Scientist: A loop tyrosine stands out at this site on UPF0310 protein MAV_1800, from the Terrabacteria group, with several side chains of our two-helix minibinder gathered around it.

The target sequence, possibly a single domain: MTNWINTVSRDHVEAGVRGRFTQANHGKPHMLRKMARGDWIVFYSPKTVYPDGEPLQAFTAIGQVADDEPYRAEMTPDFQPWRRKVDFLDCTQTPIRPLIDQLDFIEDKARWGYKFRFGVFKIDDHDLEVIRSAMTDS

The starting binder: HETVIERLRRFIADAKRKMERAARLMARYRARRARLGPGDEDERAEISEKIDMLKLIYHFNRELYMSARAELRRRQ

Modelled complex:
């Protein structure tokens, strides 16, 4: 079982939560192929609205991969994005700043946002539990 | 105290605004992409990705708009 962060604006996360999916960032489905059923995905939103909305810097959703392989959503003839099905947990939007010191994947606290440039990346079980507890407690 | 009809109308207006914003941004990016030359392959790919990201936002809000308008018609 692998744990993932997916970096995407809140408006994209809202669409995915409603449709129970995660979509390939930047049209690059290869990361979706690496995900297995039961993997955890945490969504981090640097901004509220794509591409130039207000700063947010919060974890906005969390769920588990609910399928065995990527599928194409045939929305229109010119828009057929790759997706994975996701079972989302009830959670609360959780700012990242109070958690920075507890997260192992943040190697440089002064440049804590650097890792998110990679879009989709793996995190260890410790980091998942820090984030999941913060998003689901209260 | 806002009524159900008033909340629904505000929701419809909000969905329309978001849909139209995405459409305007896509149109600007398409125009910019059309001006690029053969040597601009990296920028062309970047713009195409932005358009694809905006397509999700456009279609999501279009569905909300259409659904909410149908609900409003049922209540009138």
């Amino acid at each position: 079982m692998t744990n993932w962060i997916n970096t995407v604006s809140r408006d994209h996360v809202e669409a995915g939560v409603r449709g129970r999916f995660t979509q390939a960032n930047h049209g690059k489905p290869h990361m979706l192929r690496k995900m297995a059923r039961g993997d955890w995905i945490v969504f981090y939103s640097p901004k509220t609205v794509y591409p130039d909305g207000e700063p947010l810097q919060a974890f906005t959703a969390i769920g588990q991969v609910a399928d065995d392989e990527p599928y194409r959503a045939e929305m229109t003839p010119d828009f057929q994005p790759w997706r994975r099905k996701v079972d989302f947990l009830d959670c609360t939007q959780t700012p990242i700043r109070p958690l920075i010191d507890q997260l192992d994947f943040i190697e440089d606290k002064a440049r804590w946002g650097y890792k998110f440039r990679f879009g989709v990346f793996k995190i260890d079980d410790h980091d998942l539990e820090v984030i999941r507890s913060a998003m689901t407690d209260s | 105290h806002e009524t159900v009809i008033e909340r629904l109308r505000r929701f419809i207006a909000d969905a329309k605004r978001k849909m139209e914003r995405a459409a305007r941004l896509m149109a600007r990016y398409r125009a910019r992409r059309a001006r690029l030359g053969p040597g601009d392959e990296d920028e062309r790919a970047e713009i195409s990705e932005k358009i694809d990201m905006l397509k999700l936002i456009y279609h999501f809000n279009r569905e909300l708009y259409m659904s909410a308008r149908a609900e409003l018609r049922r209540r009138q």

Colleague: These structures and binding effects are model predictions, so experiments might disagree.

Scientist: The first round is A15Y's and E63's turn: A15→Y + E63→Q, on binder helices 1 and 2 respectively. Neither original residue steadily touches the target. What is the net effect?

Colleague: Essentially none is predicted. Neither replacement finds a steady partner, and the starting binder remains the working design.

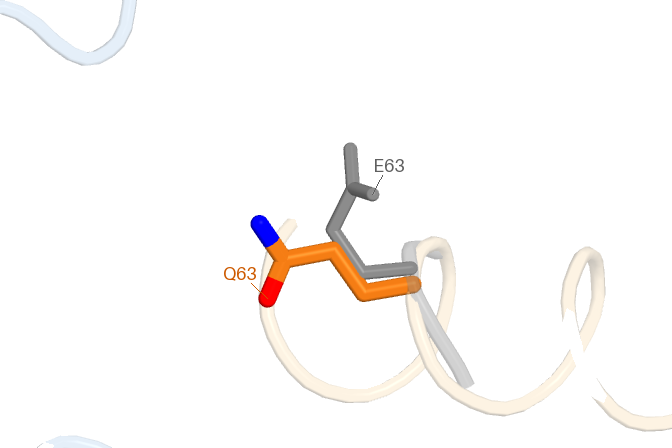
Position 63 with E63→Q, old side chain gray and new orange; target residues, blue in close-ups, are too distant to appear here. Each close-up shows one of several predicted models, with close polar atoms joined by dashes; the discussion ignores those that don't recur across predictions.

Scientist: Take E49→H + S67→R on helix 2. E49 packs against and hydrogen-bonds to target H26, while S67 has no lasting contact. Does this favour binding?

Colleague: It does, by prediction, and both edits carry forward. H49 lies against the target's loop residues N25 and H26. R67 sits near the like-charged target R18, so the histidine seems the likelier contributor, though neither is tested alone.

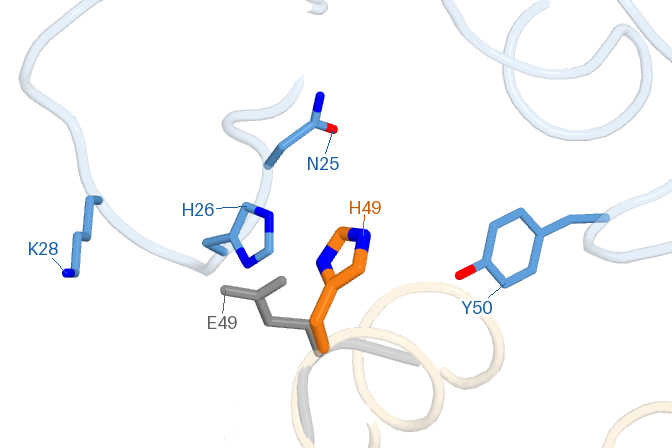
E49→H beside target N25, H26 and Y50.

Scientist: With M53→Q + F60→D + L64→F, does it hold on more tightly? M53 rests on target H12 and Y50, F60 on target E14, A15 and R18, and L64 on that same arginine.

Colleague: Seemingly not; its predicted grip loosens sharply. No reliable placement emerges. Making two hydrophobic contact residues polar may be costly, but the edits can't be separated.

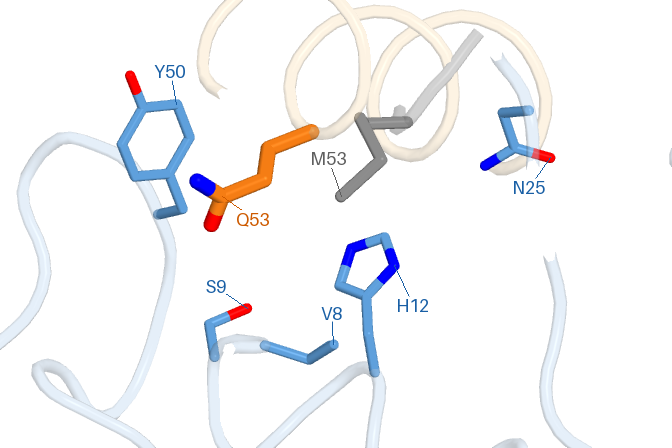
M53→Q near target H12, N25 and Y50.

Scientist: What is the net effect of L56→F + I57→L + R67→L? L56 nestles among target H12, A15, F21 and F79, I57 meets target D11 and H12, and R67 neighbours target R18.

Colleague: A large predicted loss, again without a trustworthy structure. Perhaps positions 56 and 57 need particular shapes as well as hydrophobicity.

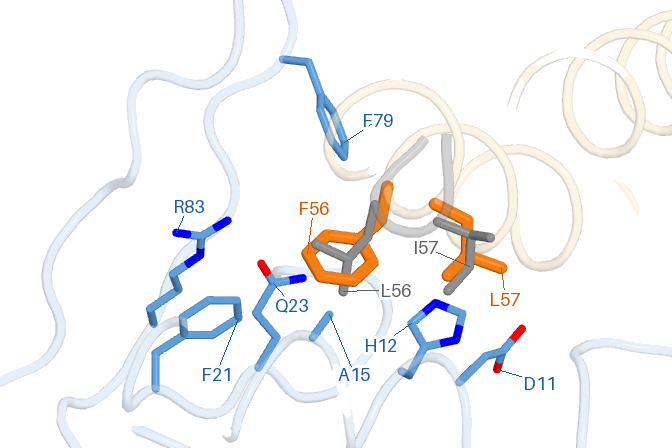
L56→F + I57→L near target D11, H12, F21 and F79.

Scientist: Consider A15→Y + M26→I + F60→S. The first two sit on helix 1 without steady target contacts, while F60 covers target E14, A15 and R18. Is binding favoured or disfavoured?

Colleague: Favoured, in the model, and all three join the working design. S60 hydrogen-bonds to target Q23 and Y15 to target R18, while I26 has no partner. Binder F11 now also leans on that arginine, and binder K18 pairs with target E14. Tyrosine made no such bond in round one, so removing the phenylalanine may let helix 1 engage.

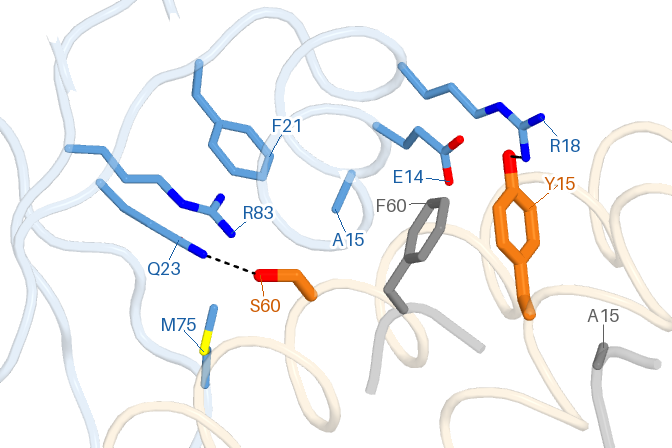
F60→S + A15→Y near target R18, Q23 and R83.

Scientist: Y15→S + S60→E replaces the residues bonding to target R18 and Q23. Is the hold tighter?

Colleague: Apparently not; the modelled hold is much weaker. E60 forms a salt bridge with target R18, but S15 has no partner, and binder F11 and K18 lose their contacts. One new ion pair seems too little compensation.

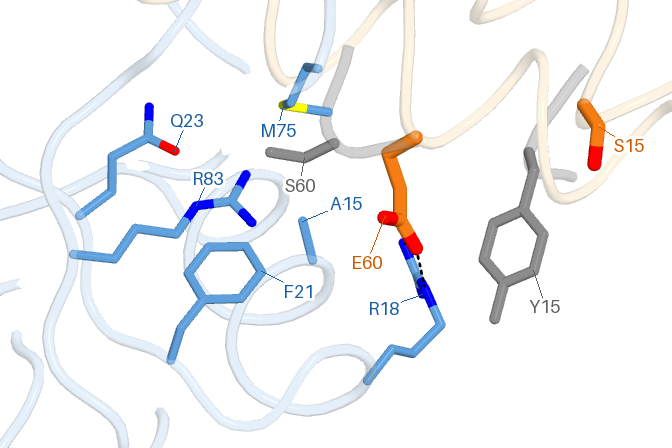
S60→E + Y15→S near target A15, R18 and Q23.

Scientist: How does Y15→W + M53→L + I57→D net out? Y15 bonds to target R18, M53 touches target H12, N25 and Y50, and I57 lies on target D11 and H12.

Colleague: As a steep computed loss. The binder shifts, with L53 against target V8 and Y50, D57 against target P51, and W15 unengaged. Aspartate may be unwelcome beside the negative target D11.

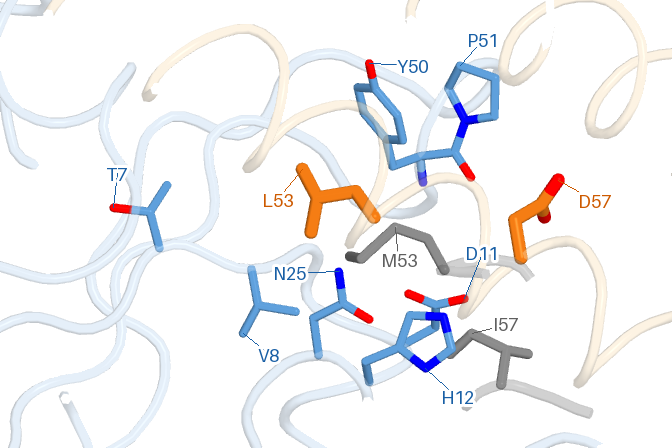
M53→L + I57→D near target D11, H12, Y50 and P51.

Scientist: Would Y15→V + L56→Y favour binding? Y15 has its bond to target R18, and L56 now contacts target H12, Q23, N25, F79 and P81.

Colleague: It is predicted to disfavour binding strongly. Y56 bonds to the backbone of target H12 but leaves target F79 and P81. V15 cannot supply tyrosine's hydrogen bond, and helix 1 loses other contacts too. Either edit could be responsible.

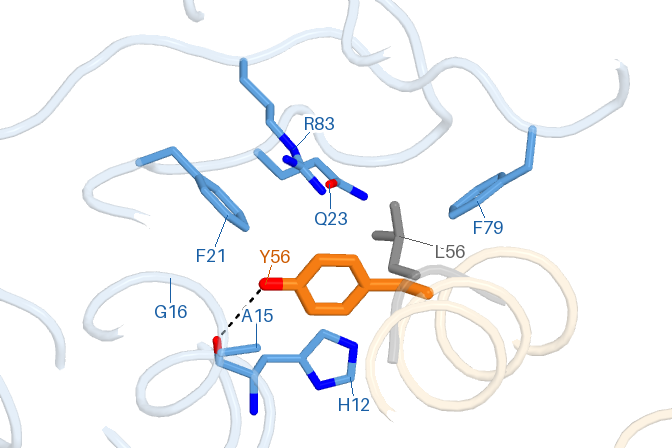
L56→Y among target H12, A15, F21 and Q23.

Scientist: Does D14→E + H59→Y grip more tightly? D14, on helix 1, has no steady partner, and H59, on helix 2, rests on target M75 and F79.

Colleague: Seemingly yes, by prediction, and the working design takes both. Binder E14 forms a salt bridge with target R18, despite the target's own E14 nearby. Y59 adds target T76 to its loop contacts. Longer reach plausibly helps at both positions.

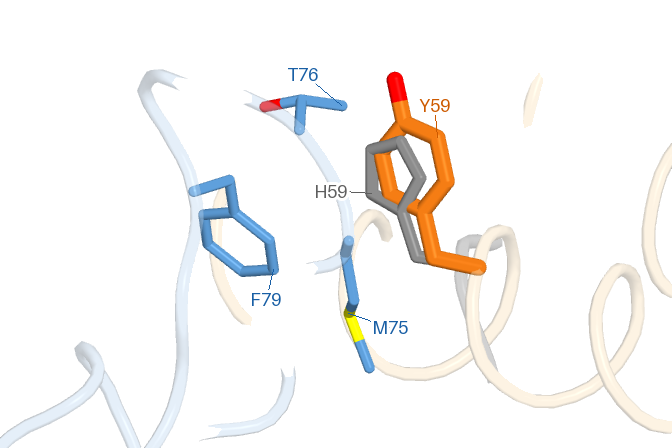
H59→Y beside target M75, T76 and F79.

Scientist: And the net effect of I57→F + S60→A? I57 sits against target D11 and H12, and S60 now bonds to both Q23 and R83 on the target's strands.

Colleague: A large loss is expected. F57 lies against target Y50 and P51 instead, and alanine, lacking a hydroxyl, keeps neither bond. Both changes plausibly cost something.

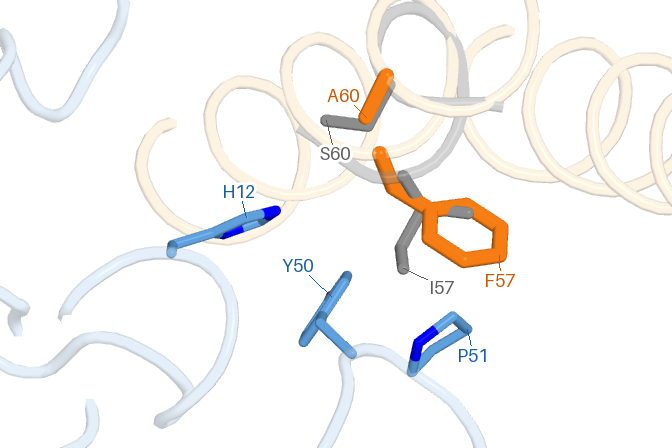
I57→F + S60→A near target H12, Y50 and P51, with the old binder laid onto the new pose.

Scientist: Suppose we use D52→Y + I57→F + S60→A. Binder D52 bonds to target H26 and touches target F79, and the other two start as before. Is that favourable?

Colleague: It is heavily unfavourable in the model. The binder moves, Y52 bonds to target Q23, F57 meets target P51, and A60 is unengaged. Binder F11 and E14 leave target R18, and new contacts around target F118 apparently don't compensate.

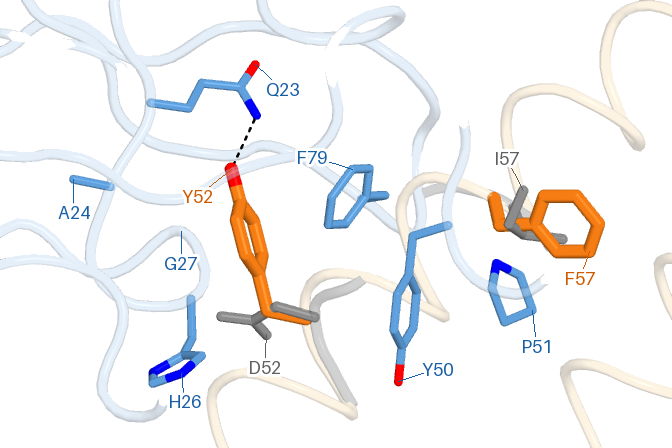
D52→Y + I57→F near target Q23, H26 and P51, with the old binder overlaid on the new pose.

Scientist: Does Y15→W + K55→F + S60→Q hold tighter? Y15 bonds to target R18, K55 lies along target F79, and S60 links target Q23 and R83.

Colleague: Seemingly not; predicted binding falls steeply. No dependable pose comes out, so contacts can't explain it, though all three replacements are bulkier.

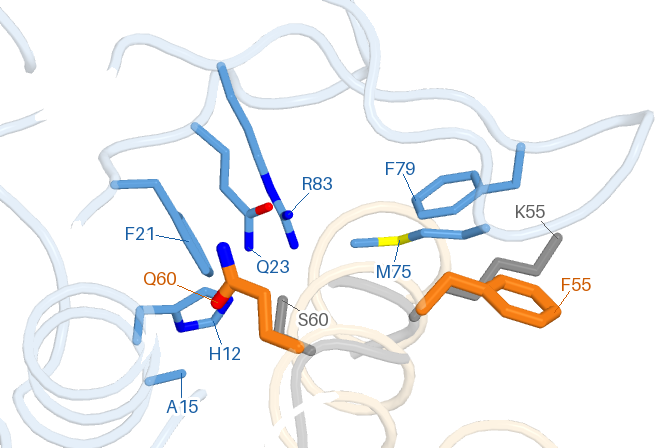
S60→Q + K55→F near target Q23, F79 and R83, laid onto the working design's pose.

Scientist: What is the net result of I57→F + E63→Q? I57 touches target D11 and H12, and E63 by now has a salt bridge with target R83.

Colleague: A large predicted loss. The binder shifts, F57 lands on target P51, and Q63 bonds to the backbone of target M75. The glutamine edit appeared harmless in round one, but there was no salt bridge to lose then.

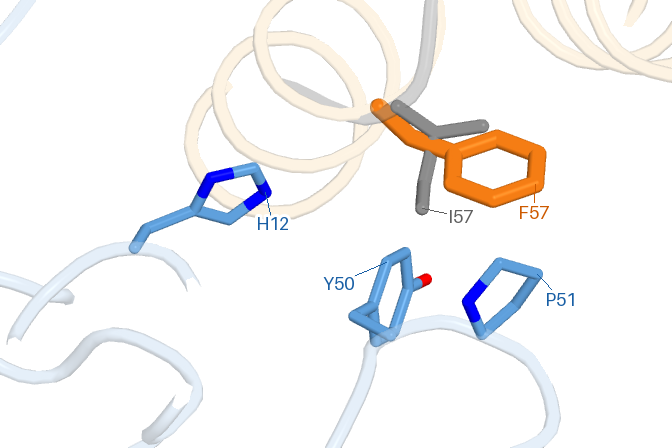
I57→F near target H12, Y50 and P51, with the old binder superposed on the new pose.

Scientist: Does D52→Y + I57→F favour binding, with S60 retained? Binder D52 contacts target H26 and F79, and I57 target D11 and H12.

Colleague: It strongly disfavours it, as computed. The binder again moves, with Y52 bonding to target Q23 and F57 against target V49, Y50 and P51. Keeping the serine is no rescue.

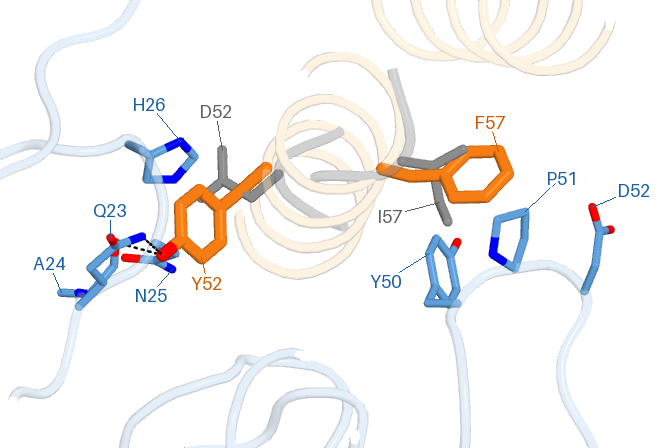
I57→F + D52→Y near target Q23, H26, Y50 and P51, with the old binder laid onto the new pose.

Scientist: Is the grip tighter with F11→E + I57→F? F11 leans on target R18, and I57 on target D11 and H12.

Colleague: Apparently not; the modelled grip is far looser. E11 finds no partner, and the binder shifts, putting F57 on the target's Y50 loop. Every F57 variant gives up target D11 and H12, suggesting the ring fits poorly there, though it is never tested alone.

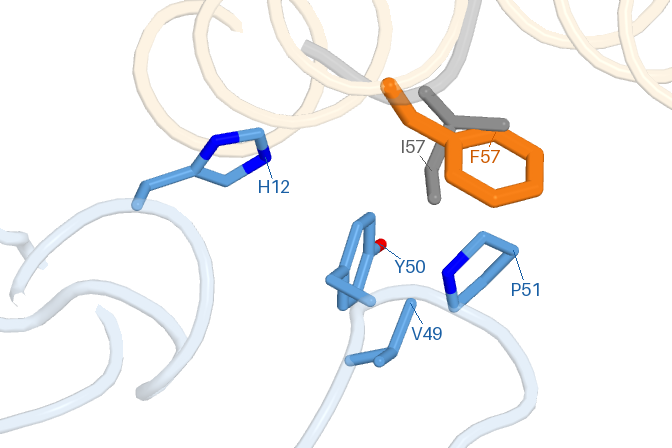
I57→F near target V49, Y50 and P51, with the old binder overlaid on the new pose.

Scientist: What does F11→Q + S60→W do overall? F11 touches target R18, and S60 bonds to target Q23 and R83.

Colleague: It brings a large predicted loss. W60 lies on target A15 and R18, Q11 is unengaged, and binder E14 and Y15 lose that arginine. The indole may crowd out helix 1.

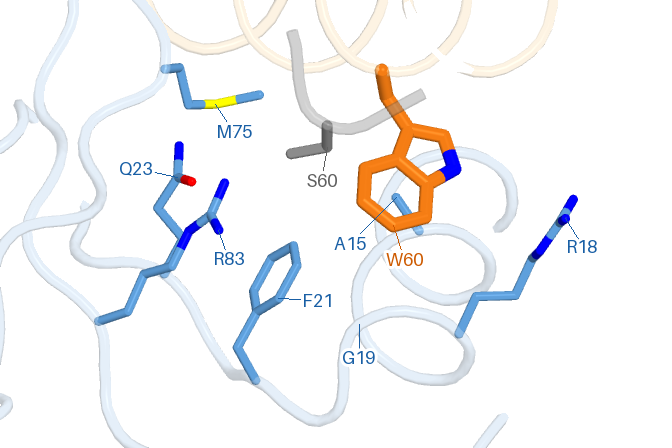
S60→W near target A15, R18, Q23 and R83.

Scientist: Which design comes out best?

Colleague: The one from round nine, carrying D14→E + A15→Y + M26→I + E49→H + H59→Y + F60→S + S67→R. It is predicted to bind far better than the start, with a confidently modelled interface.

Its sequence: HETVIERLRRFIAEYKRKMERAARLIARYRARRARLGPGDEDERAEISHKIDMLKLIYYSNRELYMRARAELRRRQ

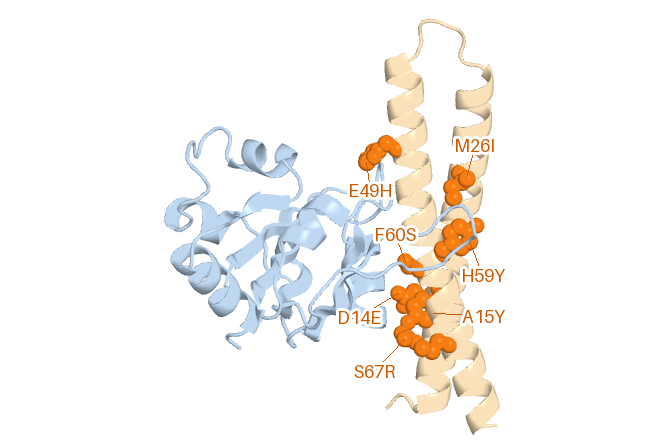
The final complex, target pale blue and binder pale orange, with changed side chains as orange spheres.

Scientist: So what does this target want?

Colleague: The predictions favour aliphatic binder residues M53, L56 and I57 around target H12, with tyrosine at 59 against the loop bearing target M75 and F79. They favour a small hydroxyl at 60 for target Q23 and R83, and glutamate at 63 for the latter. Binder H49 and D52 supply polar partners for target N25 and H26. On helix 1, binder F11, E14 and Y15 surround target R18 with a ring, a negative charge and a hydrogen bond.

The predictions argue against aromatics at 52, 56 or 57, replacing S60, and stripping away the partners of target R18. All of this comes from combined edits, so each individual preference remains an inference.